Scientist: How does a small protein grip a site that combines an exposed strand edge, which needs hydrogen-bond partners, with greasy patches and scattered charges? The target is a cyclase from Trebouxiophyceae, and the design is a 94-residue minibinder.

The target sequence is: MAVSIVDLNDRPGPRSALIALKLPEILVQGIIDISIGLGPQTVLMDSQDGMGDFRYLRNSIDDGDFFNGSELKEFTAHAGTHVDAPGHFVNEAYHANKGIHQLNLNVLNGAVLIIEVPDETNITAAALEALHIPQGTIRVIFKTLNTKKKLMTQTAFEPGYTAVTKDGAEWIVKRGDIRLVGLDYMSIAIYDDLTGPHVALLTDEIIPLEGLVLEDVEPGLYELQCLPMKLVNSDGAPTRCILR

The starting binder is: MKREASVLIEVYDEDTGEQILYIIFHVDEDEDLDEALRKVLNGIKEYAKEEGLDLILRIIIWNPDFRPEDIEKIDLGDDFEVEIDENGNIIVRV

This is the structural model for those sequences.
């Protein structure tokens, strides 16, 4: 039995240490990296060719410098594994300074349910109802057919991916407890309606976590840790996400 | 009950109402879920006693095949004051 204990007071405290010492079978869980590598071949929305070159070596030891140093140039804030801010689809929120740098990190970090969606369906209200998501679930990540097809590791964008429908997003909003929704591809919304699901979720400040890599993840409860780049006033940012 | 499950225990200070920590663990299909819960709850109870704390625990149990009646079958024994809240979650006071 592996047990994870999280103290919510910013640092490990005597309470966390004492609980760990009292539990007879404490196992330290390893980190599961659920992020895609950002490189020239990484899938990009609406592209067959990936992100292309964005990292350029400015200083090189091979050229006589004391160090290797690279510059990052011109890539989308919604690259690879990334988080959307409300301003991504809600223009009033964009102008209200609701950028990625202002997101409540408690939404992005904490207990998460990883749940598998049946292969033959998008994430509709009916599909969500059938999943029996426990009441009080704050963070949910959907593991879908996208993972089985390995879509995140294919360079060419696949518009036929599994994602949330408008009525599915409205169901999530109506629940009132879910504050983060994650998906194993580049958009939380189905390709045929990118606007409906994004607007529904982001208007209620339910945060999409997109581009997750879930091949090594069994469904269940985990500790999610996601810290996006603190890009001032950005509509999103790349993030390194882990489960433990 | 021998059942695979993923378990979340949220721990609240009864006096302040604040969530102070949470515990996540998995129970394999060949393990006894009730026994695993009792072991973890006993550890929390001893901690609460030593610290002089009154705690409220909210327990979420997940498995893709779990239904509300499965929650009612969980036997935590006589050592814990157990309730089921309006959302079907297990509440324990220690």
């Amino acid at each position: 039995m592996a047990v994870s204990i999280v103290d919510l007071n910013d640092r490990p405290g005597p309470r966390s240490a004492l609980i760990a010492l009292k539990l007879p079978e404490i196992l330290v869980q390893g980190i599961i990296d659920i992020s895609i590598g950002l490189g020239p071949q990484t899938v990009l929305m609406d592209s067959q060719d990936g992100m292309g070159d964005f990292r350029y070596l400015r200083n090189s030891i091979d050229d006589g410098d004391f160090f290797n140093g690279s510059e990052l140039k011109e890539f989308t804030a919604h690259a690879g594994t990334h988080v959307d801010a409300p301003g991504h689809f809600v223009n009033e929120a964009y102008h209200a300074n609701k950028g990625i740098h202002q997101l409540n990190l408690n939404v992005l970090n904490g207990a998460v349910l990883i749940i598998e969606v049946p292969d033959e369906t998008n994430i509709t209200a009916a599909a969500l109802e059938a999943l029996h998501i426990p009441q009080g679930t704050i963070r949910v990540i959907f593991k879908t057919l996208n993972t089985k097809k390995k879509l995140m590791t294919q360079t060419a964008f696949e518009p036929g991916y599994t994602a949330v429908t408008k009525d599915g997003a409205e169901w999530i909003v109506k629940r009132g407890d879910i504050r983060l929704v994650g998906l194993d591809y580049m958009s939380i919304a189905i390709y045929d309606d990118l606007t409906g699901p994004h607007v529904a979720l982001l208007t209620d400040e339910i945060i999409p976590l997109e581009g997750l890599v879930l091949e090594d993840v069994e469904p269940g409860l985990y500790e999610l840790q996601c810290l996006p780049m603190k890009l001032v006033n950005s509509d999103g940012a790349p993030t390194r996400c882990i489960l433990r | 009950m021998k059942r695979e499950a993923s378990v979340l225990i949220e721990v609240y200070d009864e006096d302040t109402g604040e969530q102070i920590l949470y515990i996540i663990f998995h129970v394999d299909e060949d393990e006894d879920l009730d026994e695993a819960l009792r072991k973890v709850l006993n550890g929390i109870k001893e901690y609460a006693k030593e610290e002089g704390l009154d705690l409220i625990l909210r327990i979420i149990i997940w498995n893709p095949d779990f239904r509300p009646e499965d929650i009612e079958k969980i036997d935590l024994g006589d050592d814990f004051e157990v309730e089921i809240d309006e959302n079907g979650n297990i509440i324990v006071r220690v």

Colleague: The binder lays its second strand along that edge, pairing backbones with target Ser4, Val6 and Leu8. Its first helix meets a target helix, and its Trp62 covers a patch around target Leu113 and Ile115. All structures and outcomes here come from comparing computed models, not from measurement. Each step is judged against the baseline, the best design so far.

Scientist: Will the target be bound less tightly with valine in place of binder Ile24 and aspartate in place of Asn87?

Colleague: Yes, far less tightly, by prediction. Ile24, on the second strand, pairs with target Ser4 and rests against Ala111 and Leu221 through Glu223, while binder loop residue Asn87 touches target Gln135. The variant cannot be placed reliably, so its contacts are unknown.

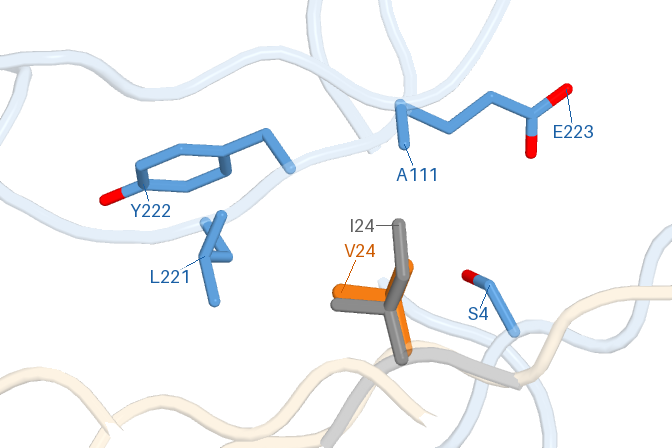
Valine in place of Ile24 near target Ser4, Ala111 and Tyr222, with the old side chain gray, the new one orange and target residues blue. Dashes in these pictures mark polar contacts in a single prediction; the description keeps to bonds found in a majority of the models.

Scientist: Should leucine in place of Ile20 be considered a downgrade?

Colleague: No, essentially a lateral move in the prediction, so Ile20 stays. Either residue bonds to target Leu8 through the strand's backbone, which probably explains the tolerance. An added backbone bond between binder His26 and target Ala2 brings no evident benefit.

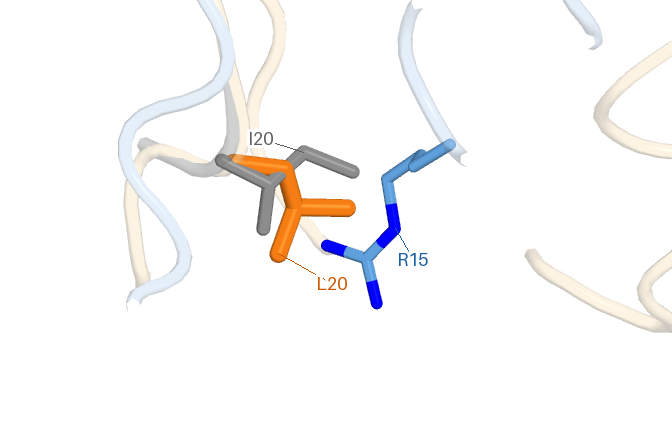
Leucine in place of Ile20, with target Arg15.

Scientist: True or false: valine in place of Ile24, on its own, would favor binding.

Colleague: False; it is predicted to disfavor binding. Again no dependable arrangement emerges, though valine may be too short to fill the space isoleucine occupies. The loss is smaller than with Asp87 alongside, suggesting that the aspartate adds a cost in that pair.

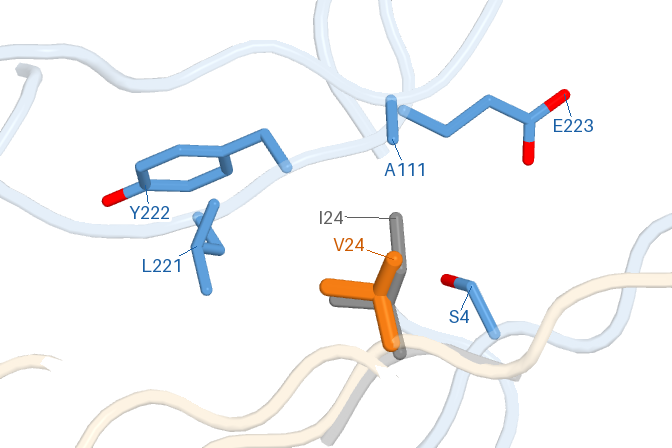
Valine in place of Ile24, with target Ser4, Leu221 and Glu223.

Scientist: Will binding be weaker with alanine in place of Glu46 and histidine in place of Asn89?

Colleague: No, it is modelled as about equally tight, and neither is adopted. Alanine gives up the first-helix glutamate's contact with target Lys22, while histidine, on the fifth strand, preserves the hydrogen bond to the backbone of target Gln135.

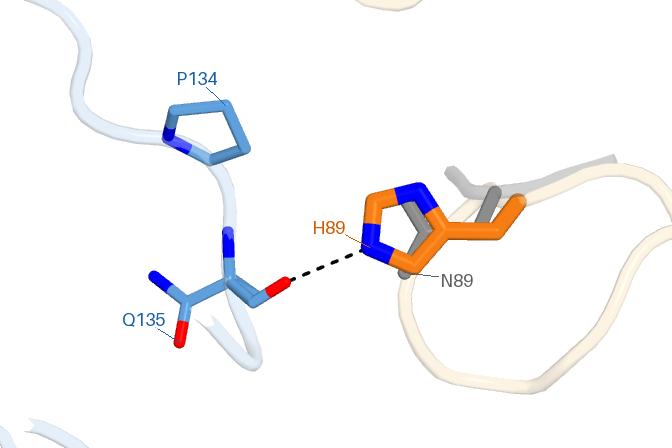
Histidine in place of Asn89, with target Pro134 and Gln135.

Scientist: I would like to know whether lysine in place of Tyr22 is a downgrade.

Colleague: No, a predicted upgrade, and it becomes the baseline. This second-strand position keeps its backbone bond to target Val6 and its contact with target Leu8, but trades packing against Val6, Gly110 and Ala111 for a salt bridge to Glu223. Pairing that charge plausibly outweighs the lost ring, although neighboring contacts also shift, including a new hydrogen bond from binder Gln19 to target Asn9.

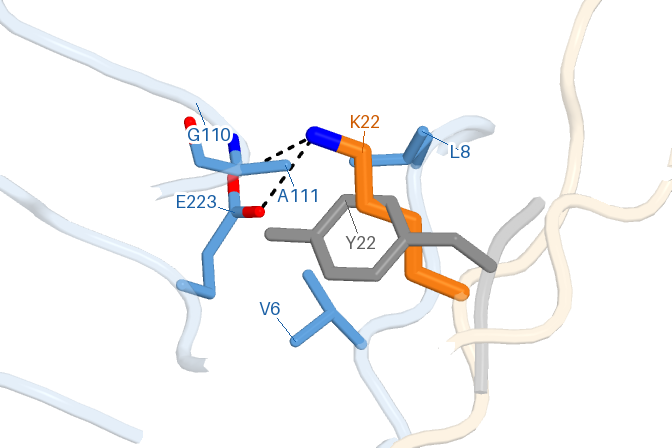
Lysine in place of Tyr22, with target Val6, Leu8 and Glu223.

Scientist: True or false: asparagine in place of Phe25 would favor binding.

Colleague: False; it is expected to disfavor binding strongly. From the second strand, phenylalanine lies against target Met1 and Val3, whereas asparagine retains only Met1. A small polar amide seems a poor cover for those hydrophobic side chains.

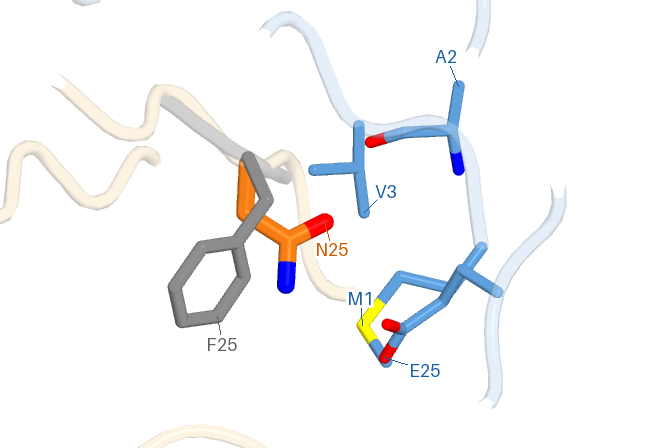
Asparagine in place of Phe25, with target Met1 and Val3.

Scientist: Will the grip loosen with glutamine in place of His26 and glutamate in place of Lys39?

Colleague: Yes, the predicted grip is looser. Both original residues only graze the target, and Gln26, on the second strand, actually adds hydrogen bonds to the backbones of target Ala2 and Leu221. Those gains don't explain a loss. Reversing the charge on the first helix near target Glu25 might, but that substitution isn't isolated.

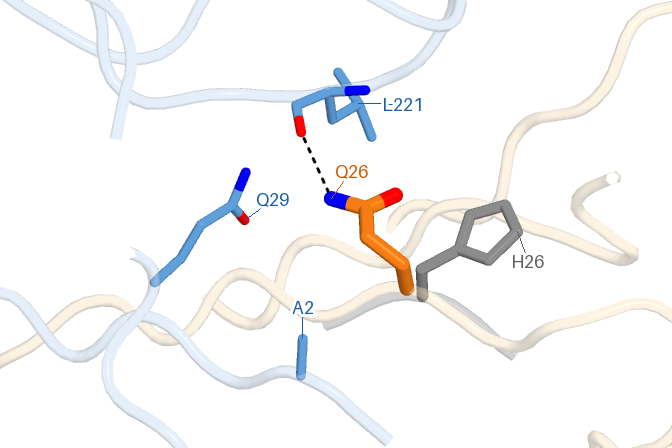
Glutamine in place of His26, with target Ala2, Gln29 and Leu221.

Scientist: Is methionine in place of Glu18, with glutamine in place of Ile60, a downgrade?

Colleague: No, a computed upgrade, and both join the baseline. The contacts offer little explanation. Loop position 18 goes from brushing target Asn9 to having no stable partner, and position 60, on the third strand, touches target Leu221 either way. Neither substitution can take the credit alone.

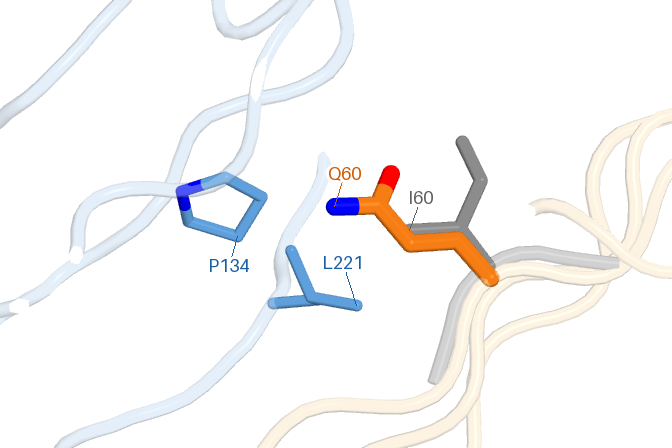
Glutamine in place of Ile60, with target Pro134 and Leu221.

Scientist: True or false: serine in place of Ile20 would favor binding.

Colleague: False; predicted binding is essentially unaffected, so isoleucine remains. The backbone bond to target Leu8 survives, as it does with leucine. That even a small polar residue serves suggests the backbone does the work here.

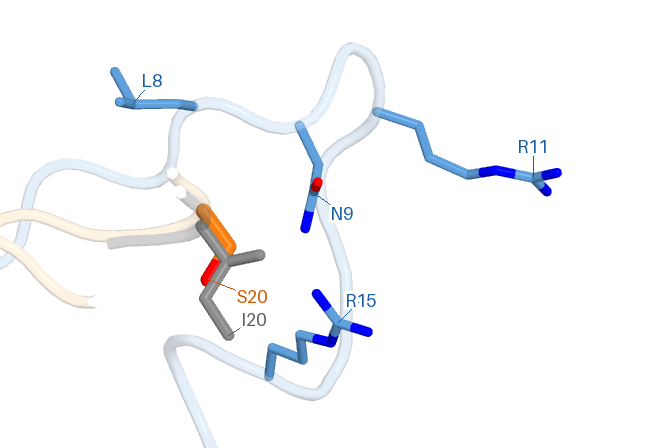
Serine in place of Ile20, with target Leu8, Asn9 and Arg15.

Scientist: Will the target be held less tightly with threonine in place of Gly43?

Colleague: No, about equally tightly in the model, and glycine stays. Threonine reaches from the first helix to target Lys22 and Leu23, where glycine only skims Leu23. Extra contact does not necessarily bring an advantage.

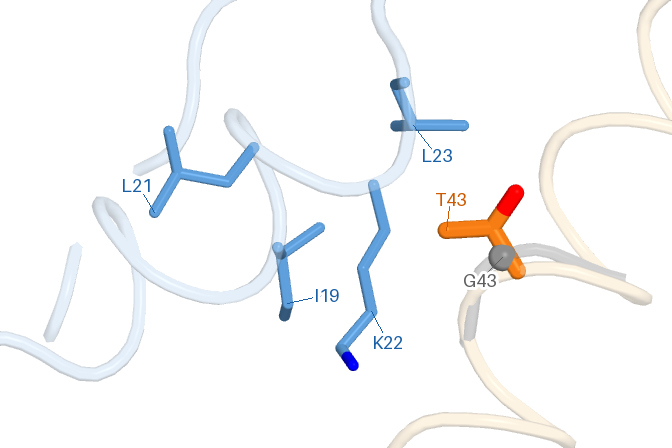
Threonine in place of Gly43, with target Lys22 and Leu23.

Scientist: Should tyrosine in place of binder Lys22, with tyrosine in place of Trp62, count as a downgrade?

Colleague: Yes, a large predicted downgrade. Tyr22 recovers its packing around target Ala111 but forfeits the salt bridge to Glu223. On the third strand, Tyr62 still meets target Leu113 and Ile115 but loses Pro134 and Pro219. Tyrosine already compares poorly with lysine at 22, and the smaller ring at 62 may add to the damage.

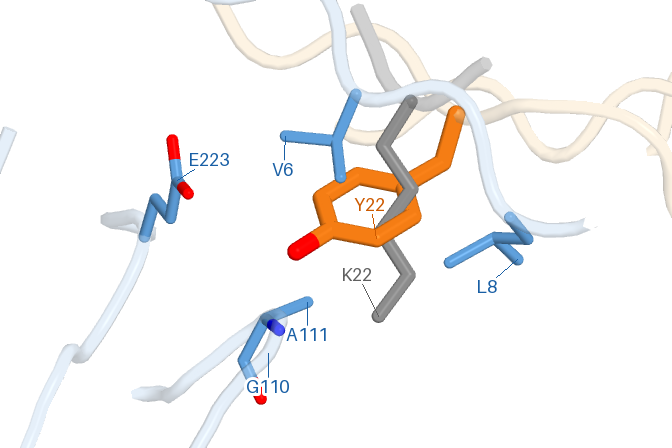
Tyrosine in place of binder Lys22, with target Val6, Ala111 and Glu223.

Scientist: True or false: glycine in place of binder Leu8, with lysine in place of Glu50, would favor binding.

Colleague: False; computed binding is far weaker. Glycine nearly abandons the first strand's contact from position 8 to target Leu221, and binder Lys22 loses packing against target Leu8 and Glu223. On the first helix, Lys50 loses glutamate's faint contact with target Lys22. A floppier strand or repulsion between lysines could each contribute.

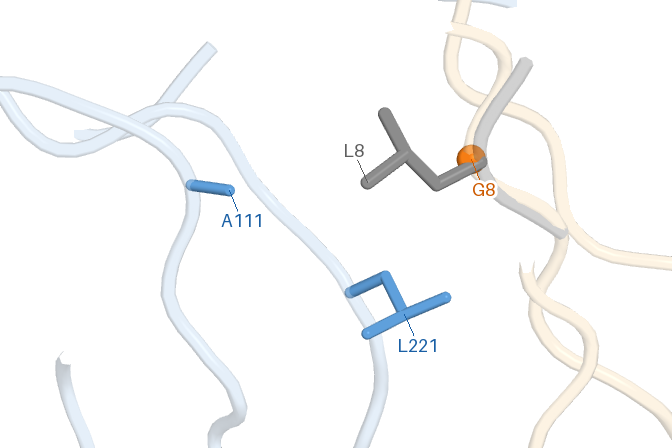
Glycine in place of binder Leu8, with target Ala111 and Leu221.

Scientist: Will binding weaken with aspartate in place of Ser6 and leucine in place of Gln60?

Colleague: Yes, sharply, according to the prediction. Asp6, on the first strand, keeps serine's contacts with target Gly220 and Leu221, while position 60 shifts from target Leu221 to Pro134. Binder Leu8 and Trp62 also lose Leu221, though Ile24 gains it. Partly burying aspartate's charge could be costly, but the two effects can't be separated.

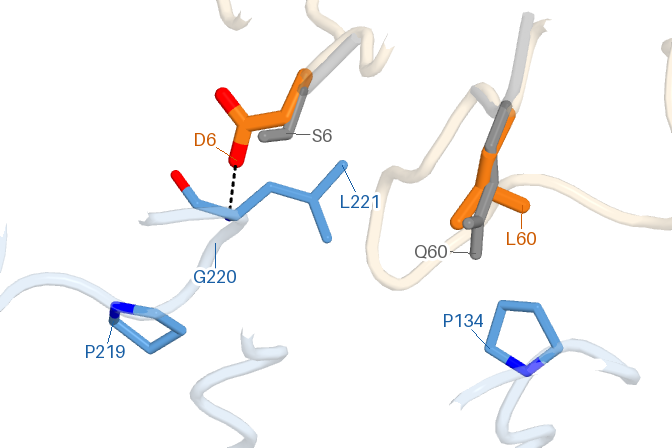
Aspartate in place of Ser6 and leucine in place of Gln60, with target Pro134, Gly220 and Leu221.

Scientist: Would you call tyrosine in place of Ile24 a downgrade?

Colleague: No, a predicted upgrade, and it enters the baseline. Tyrosine keeps the backbone pairing with target Ser4 and the packing against Tyr222 and Glu223. It also reaches Leu221 and hydrogen-bonds to Glu223 and the backbone of Tyr222. A broad ring with a polar tip appears to suit this partly greasy, partly polar surface.

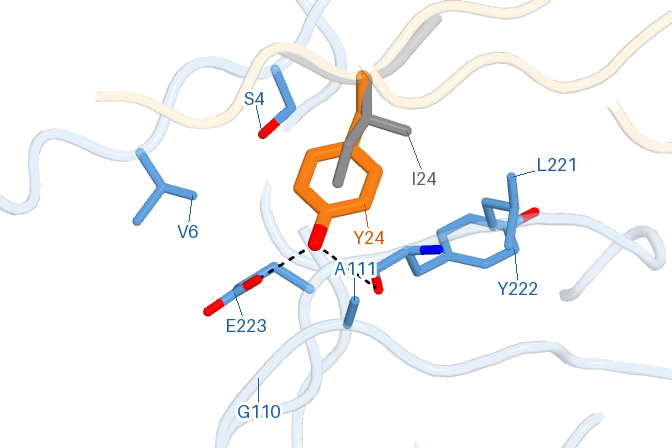
Tyrosine in place of Ile24, with target Ser4, Leu221, Tyr222 and Glu223.

Scientist: True or false: aspartate in place of Glu50 would favor binding.

Colleague: False; binding is expected to be about the same, so glutamate stays. In the current baseline Glu50 forms a salt bridge with target Lys22, and the shorter acid does too. Length seems to matter little between these two.

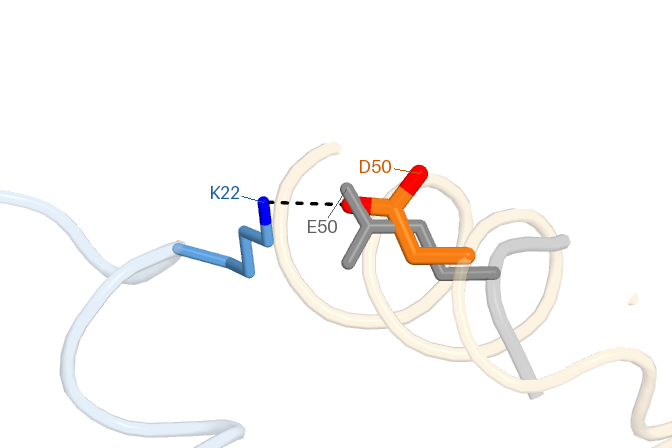
Aspartate in place of Glu50, with target Lys22.

Scientist: Will the target be bound less tightly with asparagine in place of binder Leu8 and methionine in place of Tyr24?

Colleague: Yes, much less tightly in the model. Methionine still lies against target Leu221 through Glu223 but lacks tyrosine's extra hydrogen bonds. Asn8 touches target Leu221, which leucine now only grazes, yet asparagine generally suits strands poorly. Either substitution could be responsible.

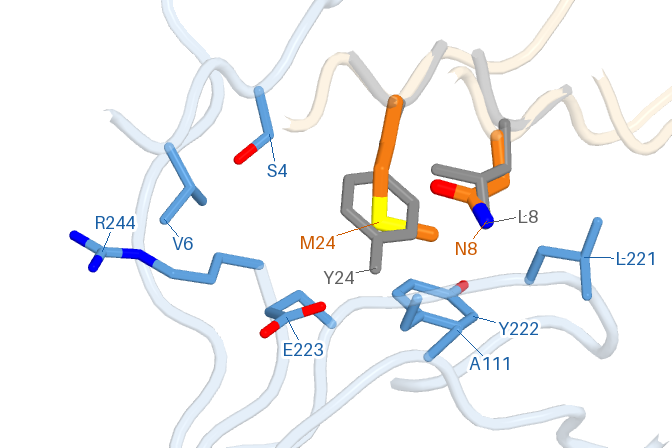
Methionine in place of Tyr24 and asparagine in place of binder Leu8, with target Ala111, Leu221, Tyr222 and Glu223.

Scientist: Is isoleucine in place of Phe25, with glycine in place of Lys39, a downgrade?

Colleague: No, the prediction is a sideways move, and neither is kept. Isoleucine covers both target Met1 and Val3, as phenylalanine does and asparagine does not, suggesting that hydrophobic bulk matters more than aromaticity. Glycine drops lysine's contact with target Pro24, while binder Glu31 gains contact with target Met1, so compensation is possible.

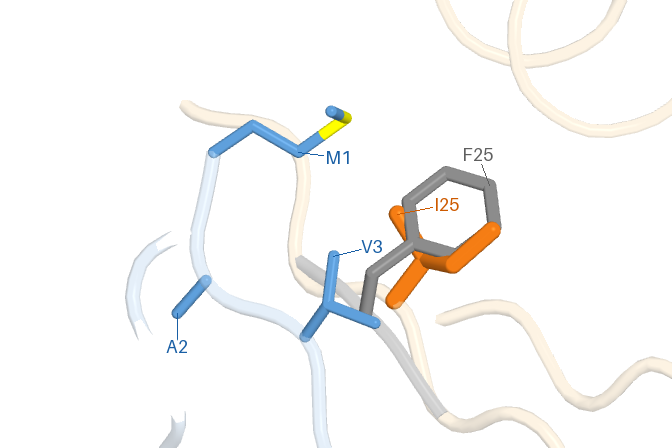
Isoleucine in place of Phe25, with target Met1, Ala2 and Val3.

Scientist: Which design comes out best overall?

Colleague: The one carrying methionine in place of Glu18, lysine in place of Tyr22, tyrosine in place of Ile24 and glutamine in place of Ile60. It is predicted to bind far better than the start, and its interface is modelled with confidence.

Its sequence is: MKREASVLIEVYDEDTGMQILKIYFHVDEDEDLDEALRKVLNGIKEYAKEEGLDLILRIQIWNPDFRPEDIEKIDLGDDFEVEIDENGNIIVRV

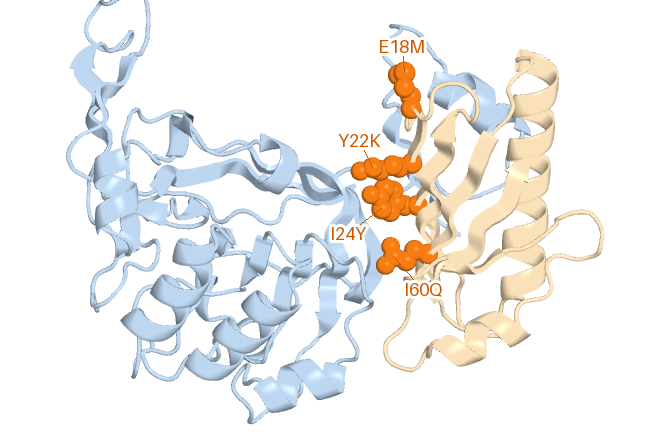
The whole final complex, with the target pale blue, the binder pale orange and side chains that differ from the start as orange spheres.

Scientist: So what does this target want from a binder?

Colleague: The predictions favor a strand paired with target Ser4, Val6 and Leu8, whose side chains match the surface beside it. The clearest gains come from binder Lys22, which pairs its charge with target Glu223, and binder Tyr24, which combines packing with hydrogen bonds there. Position 25 appears to need a sizeable hydrophobic residue over target Met1 and Val3, whereas position 20 tolerates leucine or serine.

With less certainty, because the evidence comes from paired substitutions, they favor keeping binder Ser6, Leu8 and Trp62 around target Leu221, Asn87 beside target Gln135, and Met18 together with Gln60. Either acid at binder position 50 can partner target Lys22.

They disfavor shrinking position 24 to valine or putting asparagine at 25. The paired steps also suggest caution with glycine or asparagine at 8, a smaller ring at 62, lysine at 50, and new negative charges at 6, 39 or 87.